# Fitting a minibinder to a polyketide cyclase

A tyrosine on a loop of our target, a polyketide cyclase from Actinomycetes, is a meeting point for the starting binder: a strand, a loop and a helix of this 94-residue minibinder all rest against it. The surrounding site is rich in aromatic rings and also offers some arginines.

Target sequence: MSATPLAEETGHVDRAPAEVRRALVAMFSDGYLKVEERDDLVAVQGGWWYRGEYRLAPEGDGTRITHRVLNVAPRGRWAVPLANRFFVGFRERTREGFAGTLRALSR

Starting binder: GKKPYQSLKKNKKLKKKLKDLGFSEDQIDAYLDALEDLYEKQDYVYGVKYDEDDDSIEIYMKKPKNIGILKFEFPGFEIEELDDDTVRLRFRLN

Here is the predicted structure of the unmutated complex.
Amino acid sequence: MSATPLAEETGHVDRAPAEVRRALVAMFSDGYLKVEERDDLVAVQGGWWYRGEYRLAPEGDGTRITHRVLNVAPRGRWAVPLANRFFVGFRERTREGFAGTLRALSR
Amino acid sequence: GKKPYQSLKKNKKLKKKLKDLGFSEDQIDAYLDALEDLYEKQDYVYGVKYDEDDDSIEIYMKKPKNIGILKFEFPGFEIEELDDDTVRLRFRLN
Repeated sequence: MSATPLAEETGHVDRAPAEVRRALVAMFSDGYLKVEERDDLVAVQGGWWYRGEYRLAPEGDGTRITHRVLNVAPRGRWAVPLANRFFVGFRERTREGFAGTLRALSR
Repeated sequence: GKKPYQSLKKNKKLKKKLKDLGFSEDQIDAYLDALEDLYEKQDYVYGVKYDEDDDSIEIYMKKPKNIGILKFEFPGFEIEELDDDTVRLRFRLN
């Protein structure tokens, strides 16, 4: 059983899963985040603690996307979820960012 | 500018400030260890310090092409471009 994510959001786009996967890879291939690609997953990994996952599943003629943010730091893991003063508004900012990602994917 | 390393775990003022904000001793030690690991292990990190005058934790690092991407990993930090190569991330504790 994996650790509880710091944030989890779900949405839908009217595009096939393979098309969504390729669009996400292109969107995040900017040099800082490391992008991992699998058939049903695009994950982005920072240099410290951040792992953002976009899990893809068929939904009707489109794709259900589940976005999870995980703390993968080997040390200091508690600082991300338990140091709420450093991360005030993190869930809201994640929700807003994901909504923007969905809008970009729907173009 | 020069970005001196300093031992955050030995900084009593920083630790007291974090205790006043409600963190336990174990949380403080783990967090400061993580910041020192970031400095020691990541080539793109030039410095990590506590600025007593600003009451801030500061991270100096290589500027990525898209500075906004840093908000994924450093939420709540202010991002300031210092020059063509360096950004400063600042988290105010006050």

Every structure and outcome here is a computed prediction, untested by experiment. Each design is compared with the parent sequence, meaning the best one so far, and mutations always belong to the binder.

## Helix 2 and the nearby loops

Does Y31F/Q42D compromise binding relative to the starting sequence?

Result: No, it is a predicted improvement and becomes the parent sequence. On helix 2, binder Y31 lies against target W48, A79 and F86; without its hydroxyl, the ring meets target W78, L82 and F86. In the following loop, binder Q42 only grazes target G47, whereas D42 hydrogen-bonds to that central tyrosine, target Y32. Either mutation could be responsible.

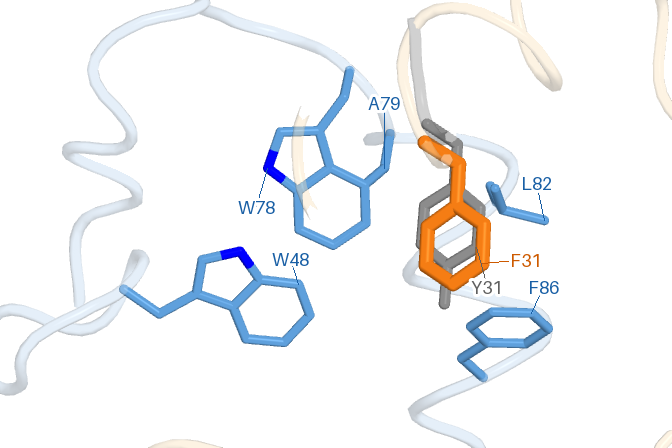
Y31F, with the old side chain in gray, the new one in orange, and target W48, W78, A79, L82 and F86 in blue. In every panel, a dashed line is a polar contact in that particular model; only those that persist from model to model count as bonds in the text.

Is complex formation favoured or disfavoured by L35G/E36D?

Result: Disfavoured in the model, so the parent stays. Binder L35 loses its packing against target W48, and position 36 gives up a faint contact with target R75. Glycine offers the tryptophan no side chain and may also loosen helix 2.

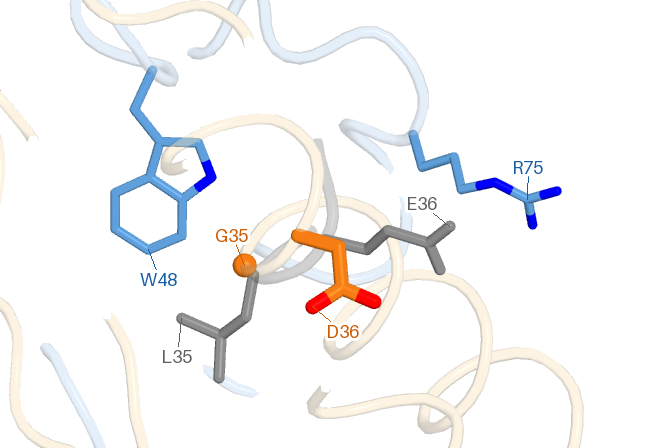
L35G/E36D beside target W48 and R75.

Does D33A/F74T disrupt the binder's association with the target?

Result: Yes, severe disruption is predicted, and the binder cannot be placed reliably. In the parent, binder D33 hardly reaches target R75, while loop residue F74 rests on target Y32 and W48. Swapping that ring for a small polar group seems the likelier cause.

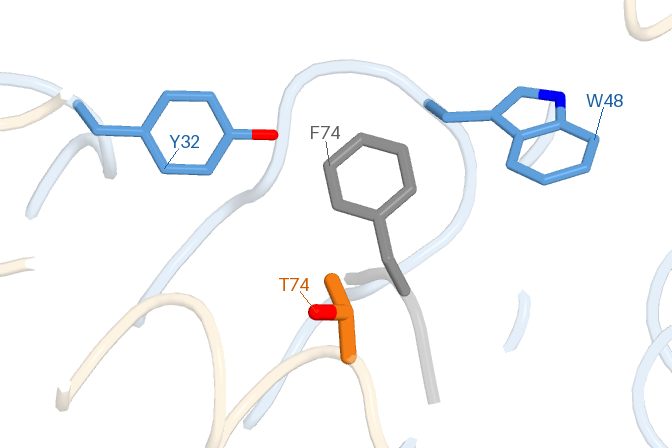
F74T with target Y32 and W48.

Is L21E/G76L better, worse or the same as the parent sequence for binding?

Result: Predicted to be worse. On helix 1, binder position 21 trades a backbone hydrogen bond to target R85 for a salt bridge with it. Binder L76 packs against target F86, which the loop glycine only brushed. These contacts look reasonable and do not explain the decline.

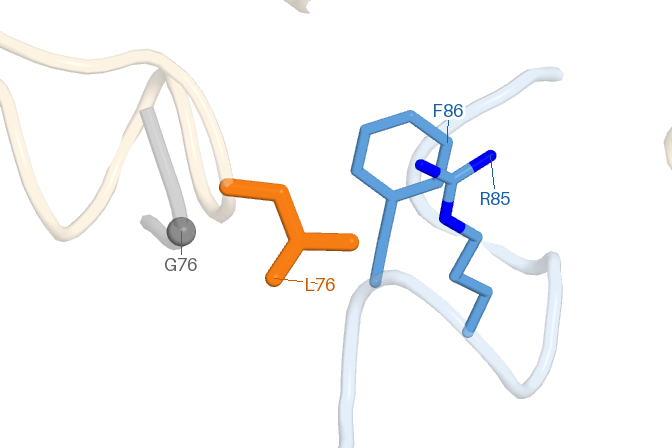
G76L near target R85 and F86.

Could D37R/L70P weaken the interaction?

Result: Yes, it is expected to be far weaker, with no dependable bound arrangement. Binder D37 forms a salt bridge with target R75 in the parent, and binder L70 leans on target Y32. Arginine would bring like charges together, while proline could distort helix 3.

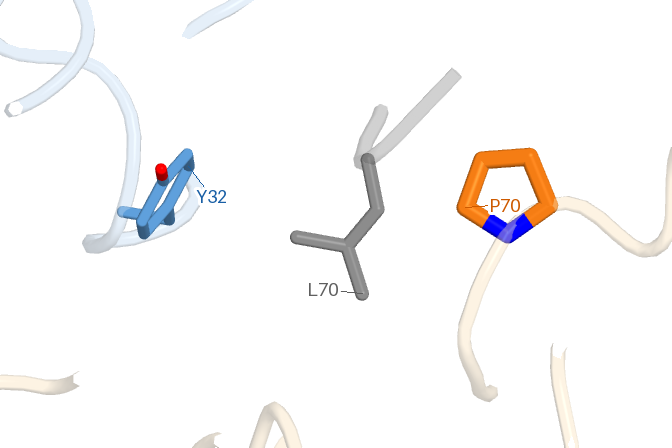
L70P overlaid on the parent's pose, next to target Y32.

Does F31L/L38D/L70T compromise binding relative to the parent?

Result: Yes, heavily, according to a prediction that finds no convincing complex. All three original side chains touch aromatics: binder F31 meets target W78 and F86 as well as L82, binder L38 meets target W48, and binder L70 meets target Y32. Smaller or more polar replacements probably cover these surfaces poorly.

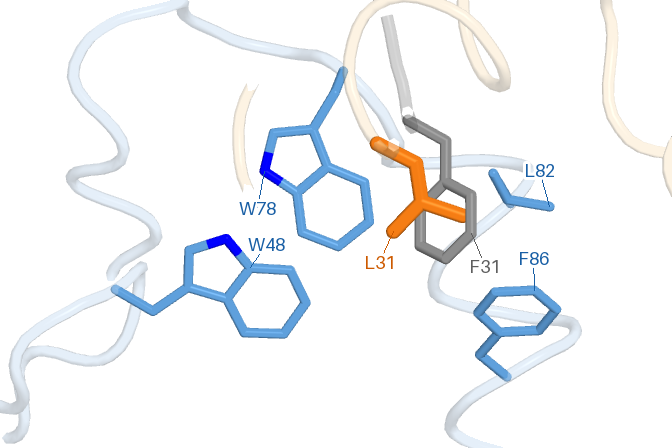
F31L laid onto the parent's pose, among target W48, W78, L82 and F86.

## Helix 3 and the surface around target Y50

Is complex formation favoured or disfavoured by L21M/G68N/F72E?

Result: Favoured in the prediction, and all three mutations carry forward. Binder F72 sits against target F28, L33 and Y50. With E72 the binder shifts, and the glutamate hydrogen-bonds to target Y50, H67 and the backbone of F98. Those polar partners plausibly make a carboxylate welcome among the rings.

Binder N68 adds packing on target G97 and G100 and a hydrogen bond to the latter's backbone, where glycine had no lasting contact. Binder M21 only grazes target R85, losing the backbone bond. Elsewhere, binder Y44 gains hydrogen bonds to target D30. No single mutation can claim the improvement.

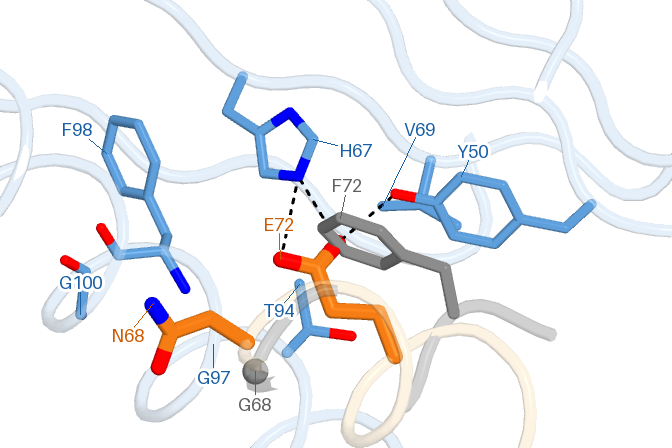
F72E and G68N, with the old binder laid onto the new pose, near target Y50, H67, G97, F98 and G100.

Does N68T/E72F/P75A disrupt association with the target?

Result: Yes, modelled association is poorer, and the parent is kept. The binder moves, and its restored F72 packs against target Y50, F90, R93 and T94 without the glutamate's hydrogen bonds. Binder T68 loses touch with target G97 and G100, and binder A75 gives up proline's packing on target F87 and F90.

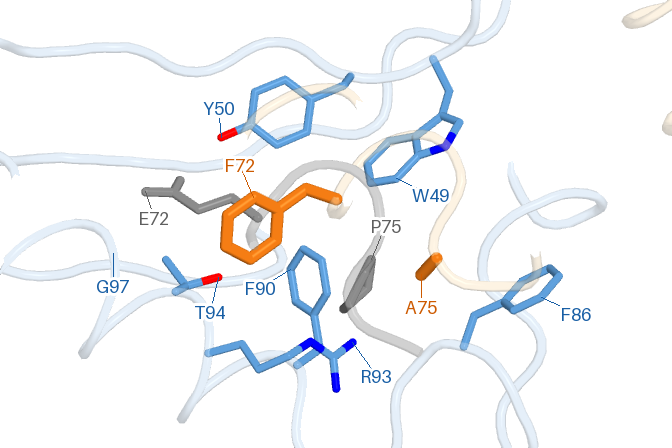
E72F and P75A with target Y50, F86, F90, R93 and T94.

Is L70F/E72D better, worse or the same for binding?

Result: Far worse, as computed. Binder position 70 still rests on target Y32. Binder D72 keeps the negative charge and touches target Y50 and F90, but the hydrogen bonds to target Y50, H67 and F98 disappear. Aspartate may simply be too short, although the bulkier binder F70 could contribute.

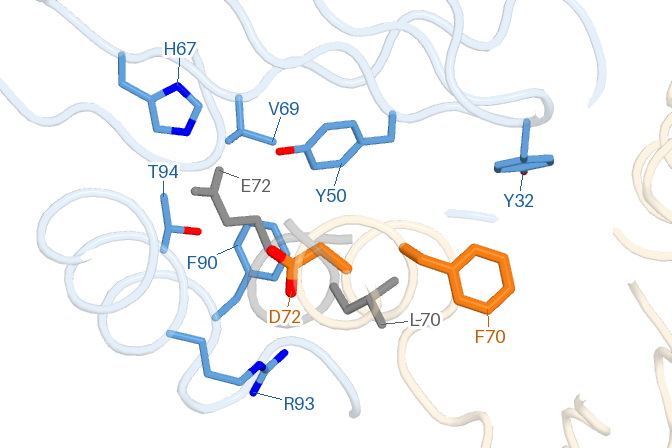
L70F/E72D with target Y32, Y50, H67 and F90.

## Around the target's Y32 loop and across to F86

Could D42V/Y44N/P64N weaken the interaction?

Result: Yes, a large loss is predicted. Binder N44 still touches target Y32 but lacks the tyrosine's hydrogen bonds to target D30. Binder N64 only skims target Y32, where proline packed, and position 42 remains marginal. Binder K65 also loses hydrogen bonds to target A26, S29 and D30, suggesting that these binder loops work together.

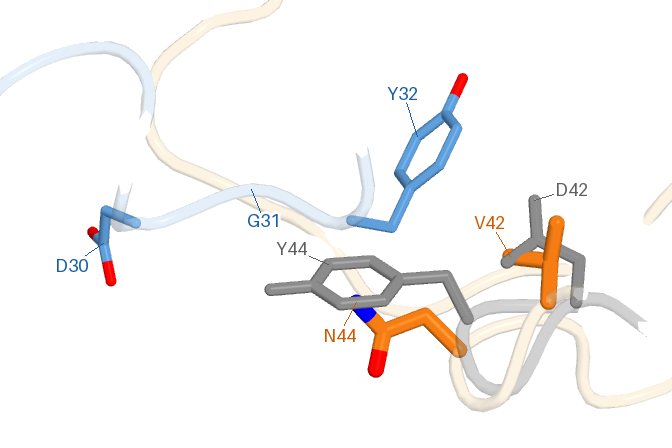
Y44N and D42V beside target D30, G31 and Y32.

Does M21Q/I69F/E72I compromise binding relative to the parent?

Result: Yes, predicted binding falls sharply. Binder I69 fits among target F28, Y32, L33 and Y50; in a shifted pose, the larger phenylalanine keeps only L33 and Y50. Binder I72 touches target Y50, but its side chain cannot hydrogen-bond. A backbone bond from binder Q21 to target R85 evidently does not compensate.

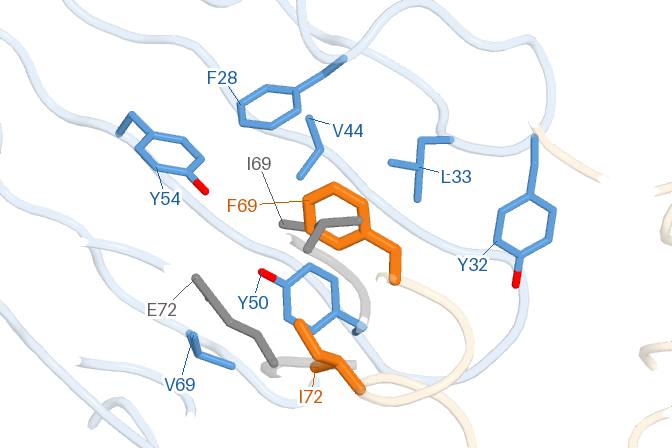
E72I and I69F among target F28, Y32, L33 and Y50.

Is complex formation favoured or disfavoured by Q27A/L70Q/F91Y?

Result: Strongly disfavoured in the model, which yields no trustworthy placement. In the parent, binder Q27 lies against target P81, binder L70 against target Y32, and binder F91, on strand 4, against target F86. Trimming the first and making the others more polar may erode packing across the interface.

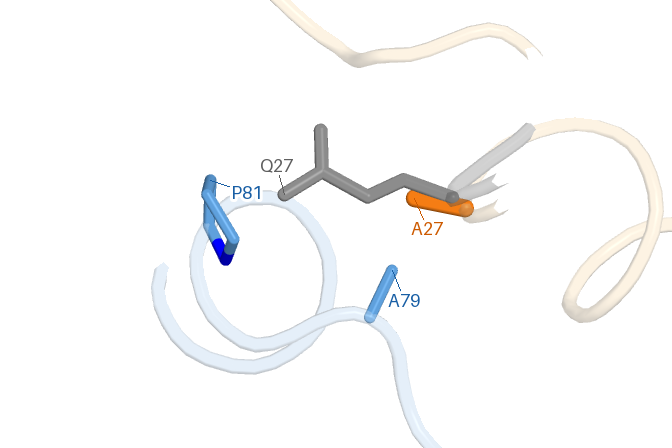
Q27A superimposed on the parent's pose, near target A79 and P81.

Does D42N/N66I disrupt association?

Result: Yes, the computed disruption is large. Binder N66, just before helix 3, packs against target M27 and F28 and hydrogen-bonds to target T101; isoleucine keeps only the F28 contact. Binder position 42 loses its light touch on target Y32. The pose also changes, breaking binder Y44's bonds to target D30, so the asparagine's amide may help align the binder.

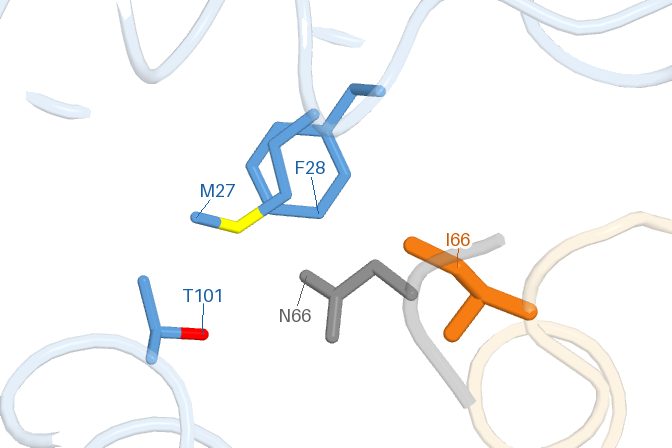
N66I with target M27, F28 and T101.

Is Y44F better, worse or the same as the parent for binding?

Result: Predicted to be better, and it becomes the parent sequence. Binder Y44 hydrogen-bonds to target D30 and rests on Y32. Phenylalanine gives up those bonds and lies along target D30, G31 and Y32. Burying a hydroxyl means stripping away its water, and the bonds here may not repay that cost.

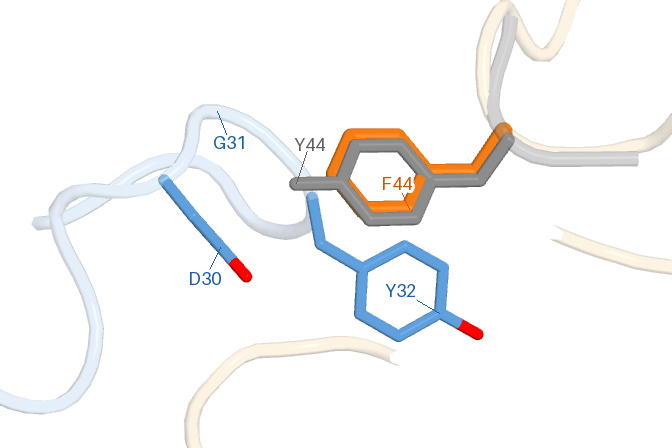
Y44F against target D30, G31 and Y32.

## The end of helix 3 and the flanking aromatic contacts

Could E73V weaken the interaction?

Result: Unlikely; predicted binding stays similar, and the parent keeps E73. Valine loses the glutamate's hydrogen bond and packing with target Y32, but retains contact with target Y50 and a bond from its own backbone to target W49. The carboxylate appears dispensable here.

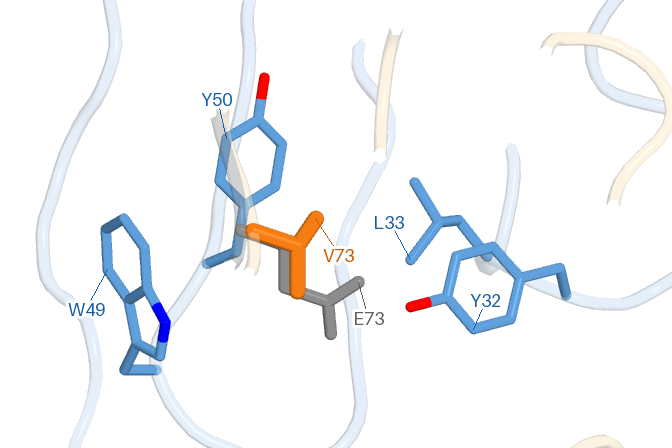
E73V with target Y32, L33, W49 and Y50.

Does E72W/P75Y/F77Q compromise binding relative to the parent?

Result: Yes, by a wide predicted margin. Binder W72 replaces the glutamate's hydrogen bonds with packing on target F28, L33, V44 and Y50. Binder Y75 spreads along target F86 through F90 and bonds to the backbone there, while binder Q77 largely lets go of target F86. The binder shifts, and its F44 leaves target D30. The bulky rings may gain local contacts at the expense of the overall fit.

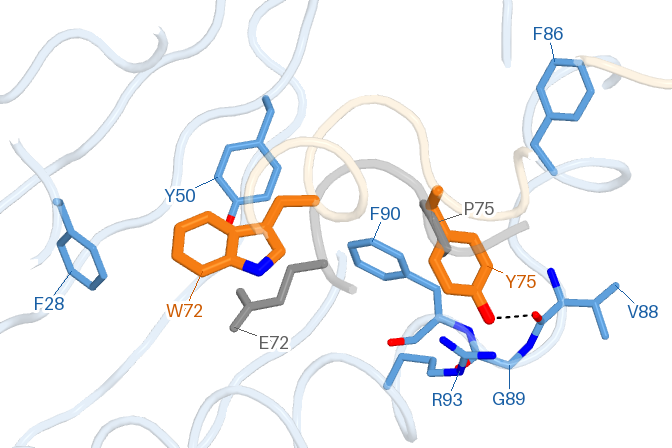
E72W and P75Y among target F28, Y50, F86, V88, G89, F90 and R93.

Is complex formation favoured or disfavoured by F44M?

Result: Greatly disfavoured in the prediction. Methionine still reaches target G31 and Y32 but loses D30, and binder P64 also comes away from target Y32. Since tyrosine and phenylalanine both serve better, a flat, rigid ring probably matters more than hydrophobicity alone.

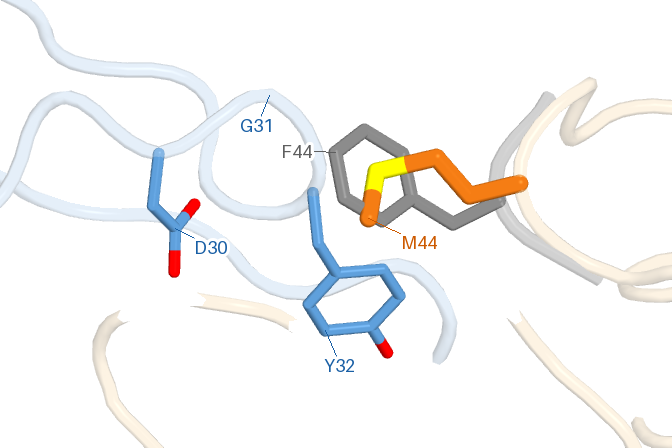
F44M, with the old binder laid onto the new pose, beside target D30, G31 and Y32.

Does P75A disrupt association with the target?

Result: Yes, this mutation alone is predicted to disrupt it badly. Binder P75 packs against target F86 and F90, and its backbone hydrogen-bonds to target R93. Alanine keeps only the F86 contact. Proline likely supplies both a nonpolar surface and a fixed bend in the loop after helix 3.

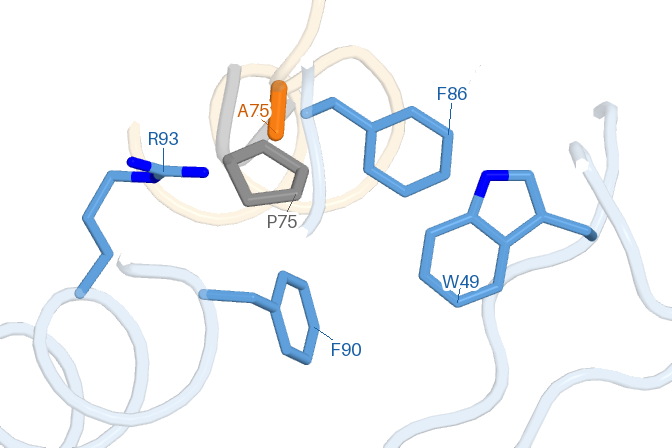
P75A with target W49, F86, F90 and R93.

Is F31Y better, worse or the same as the parent for binding?

Result: About the same in the model, so binder F31 stays. Either ring rests on target W48 and F86. This hints that the earlier Y31F/Q42D gain owed something to Q42D, although the pose has changed since then.

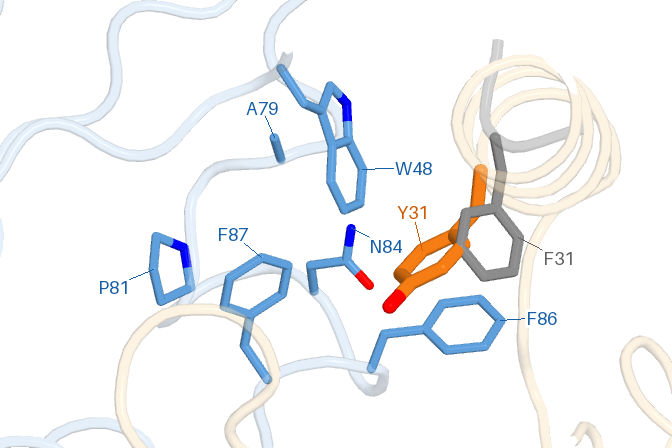
F31Y near target W48, A79, P81 and F86.

## What this target wants from a binder

The best design overall carries L21M/Y31F/Q42D/Y44F/G68N/F72E. It is predicted to bind far better than the starting sequence, and its interface is modelled with confidence.

Final binder: GKKPYQSLKKNKKLKKKLKDMGFSEDQIDAFLDALEDLYEKDDFVYGVKYDEDDDSIEIYMKKPKNINILKEEFPGFEIEELDDDTVRLRFRLN

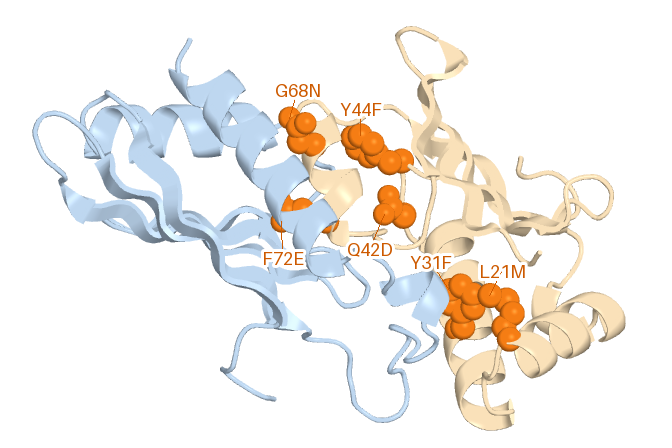
The final complex, with the target in pale blue, the binder in pale orange, and side chains that differ from the start as orange spheres.

The predictions favour a polar anchor surrounded by nonpolar packing. Glutamate at binder position 72 reaches target Y50, H67 and the F98 backbone, while binder N66 and N68 meet the target helix around G100 and T101. Every design that replaces this glutamate fares worse, though each also carries other mutations.

The clearest preferences come from single mutations: phenylalanine at binder position 44, along target D30 to Y32, and proline at binder position 75, against target F86 and F90. Combined mutations also suggest keeping binder I69 and L70 aliphatic against target Y32, and binder F74, F77 and F91 as nonpolar rings over target W48 and F86. Binder position 31 accepts phenylalanine or tyrosine, and position 73 accepts glutamate or valine.

The predictions argue against shortening the anchor or making it hydrophobic, putting glycine or proline at helical packing positions, and placing polar groups where nonpolar ones cover the target's rings. They also caution against chasing an extra hydrogen bond or salt bridge, which does not by itself make a better design here.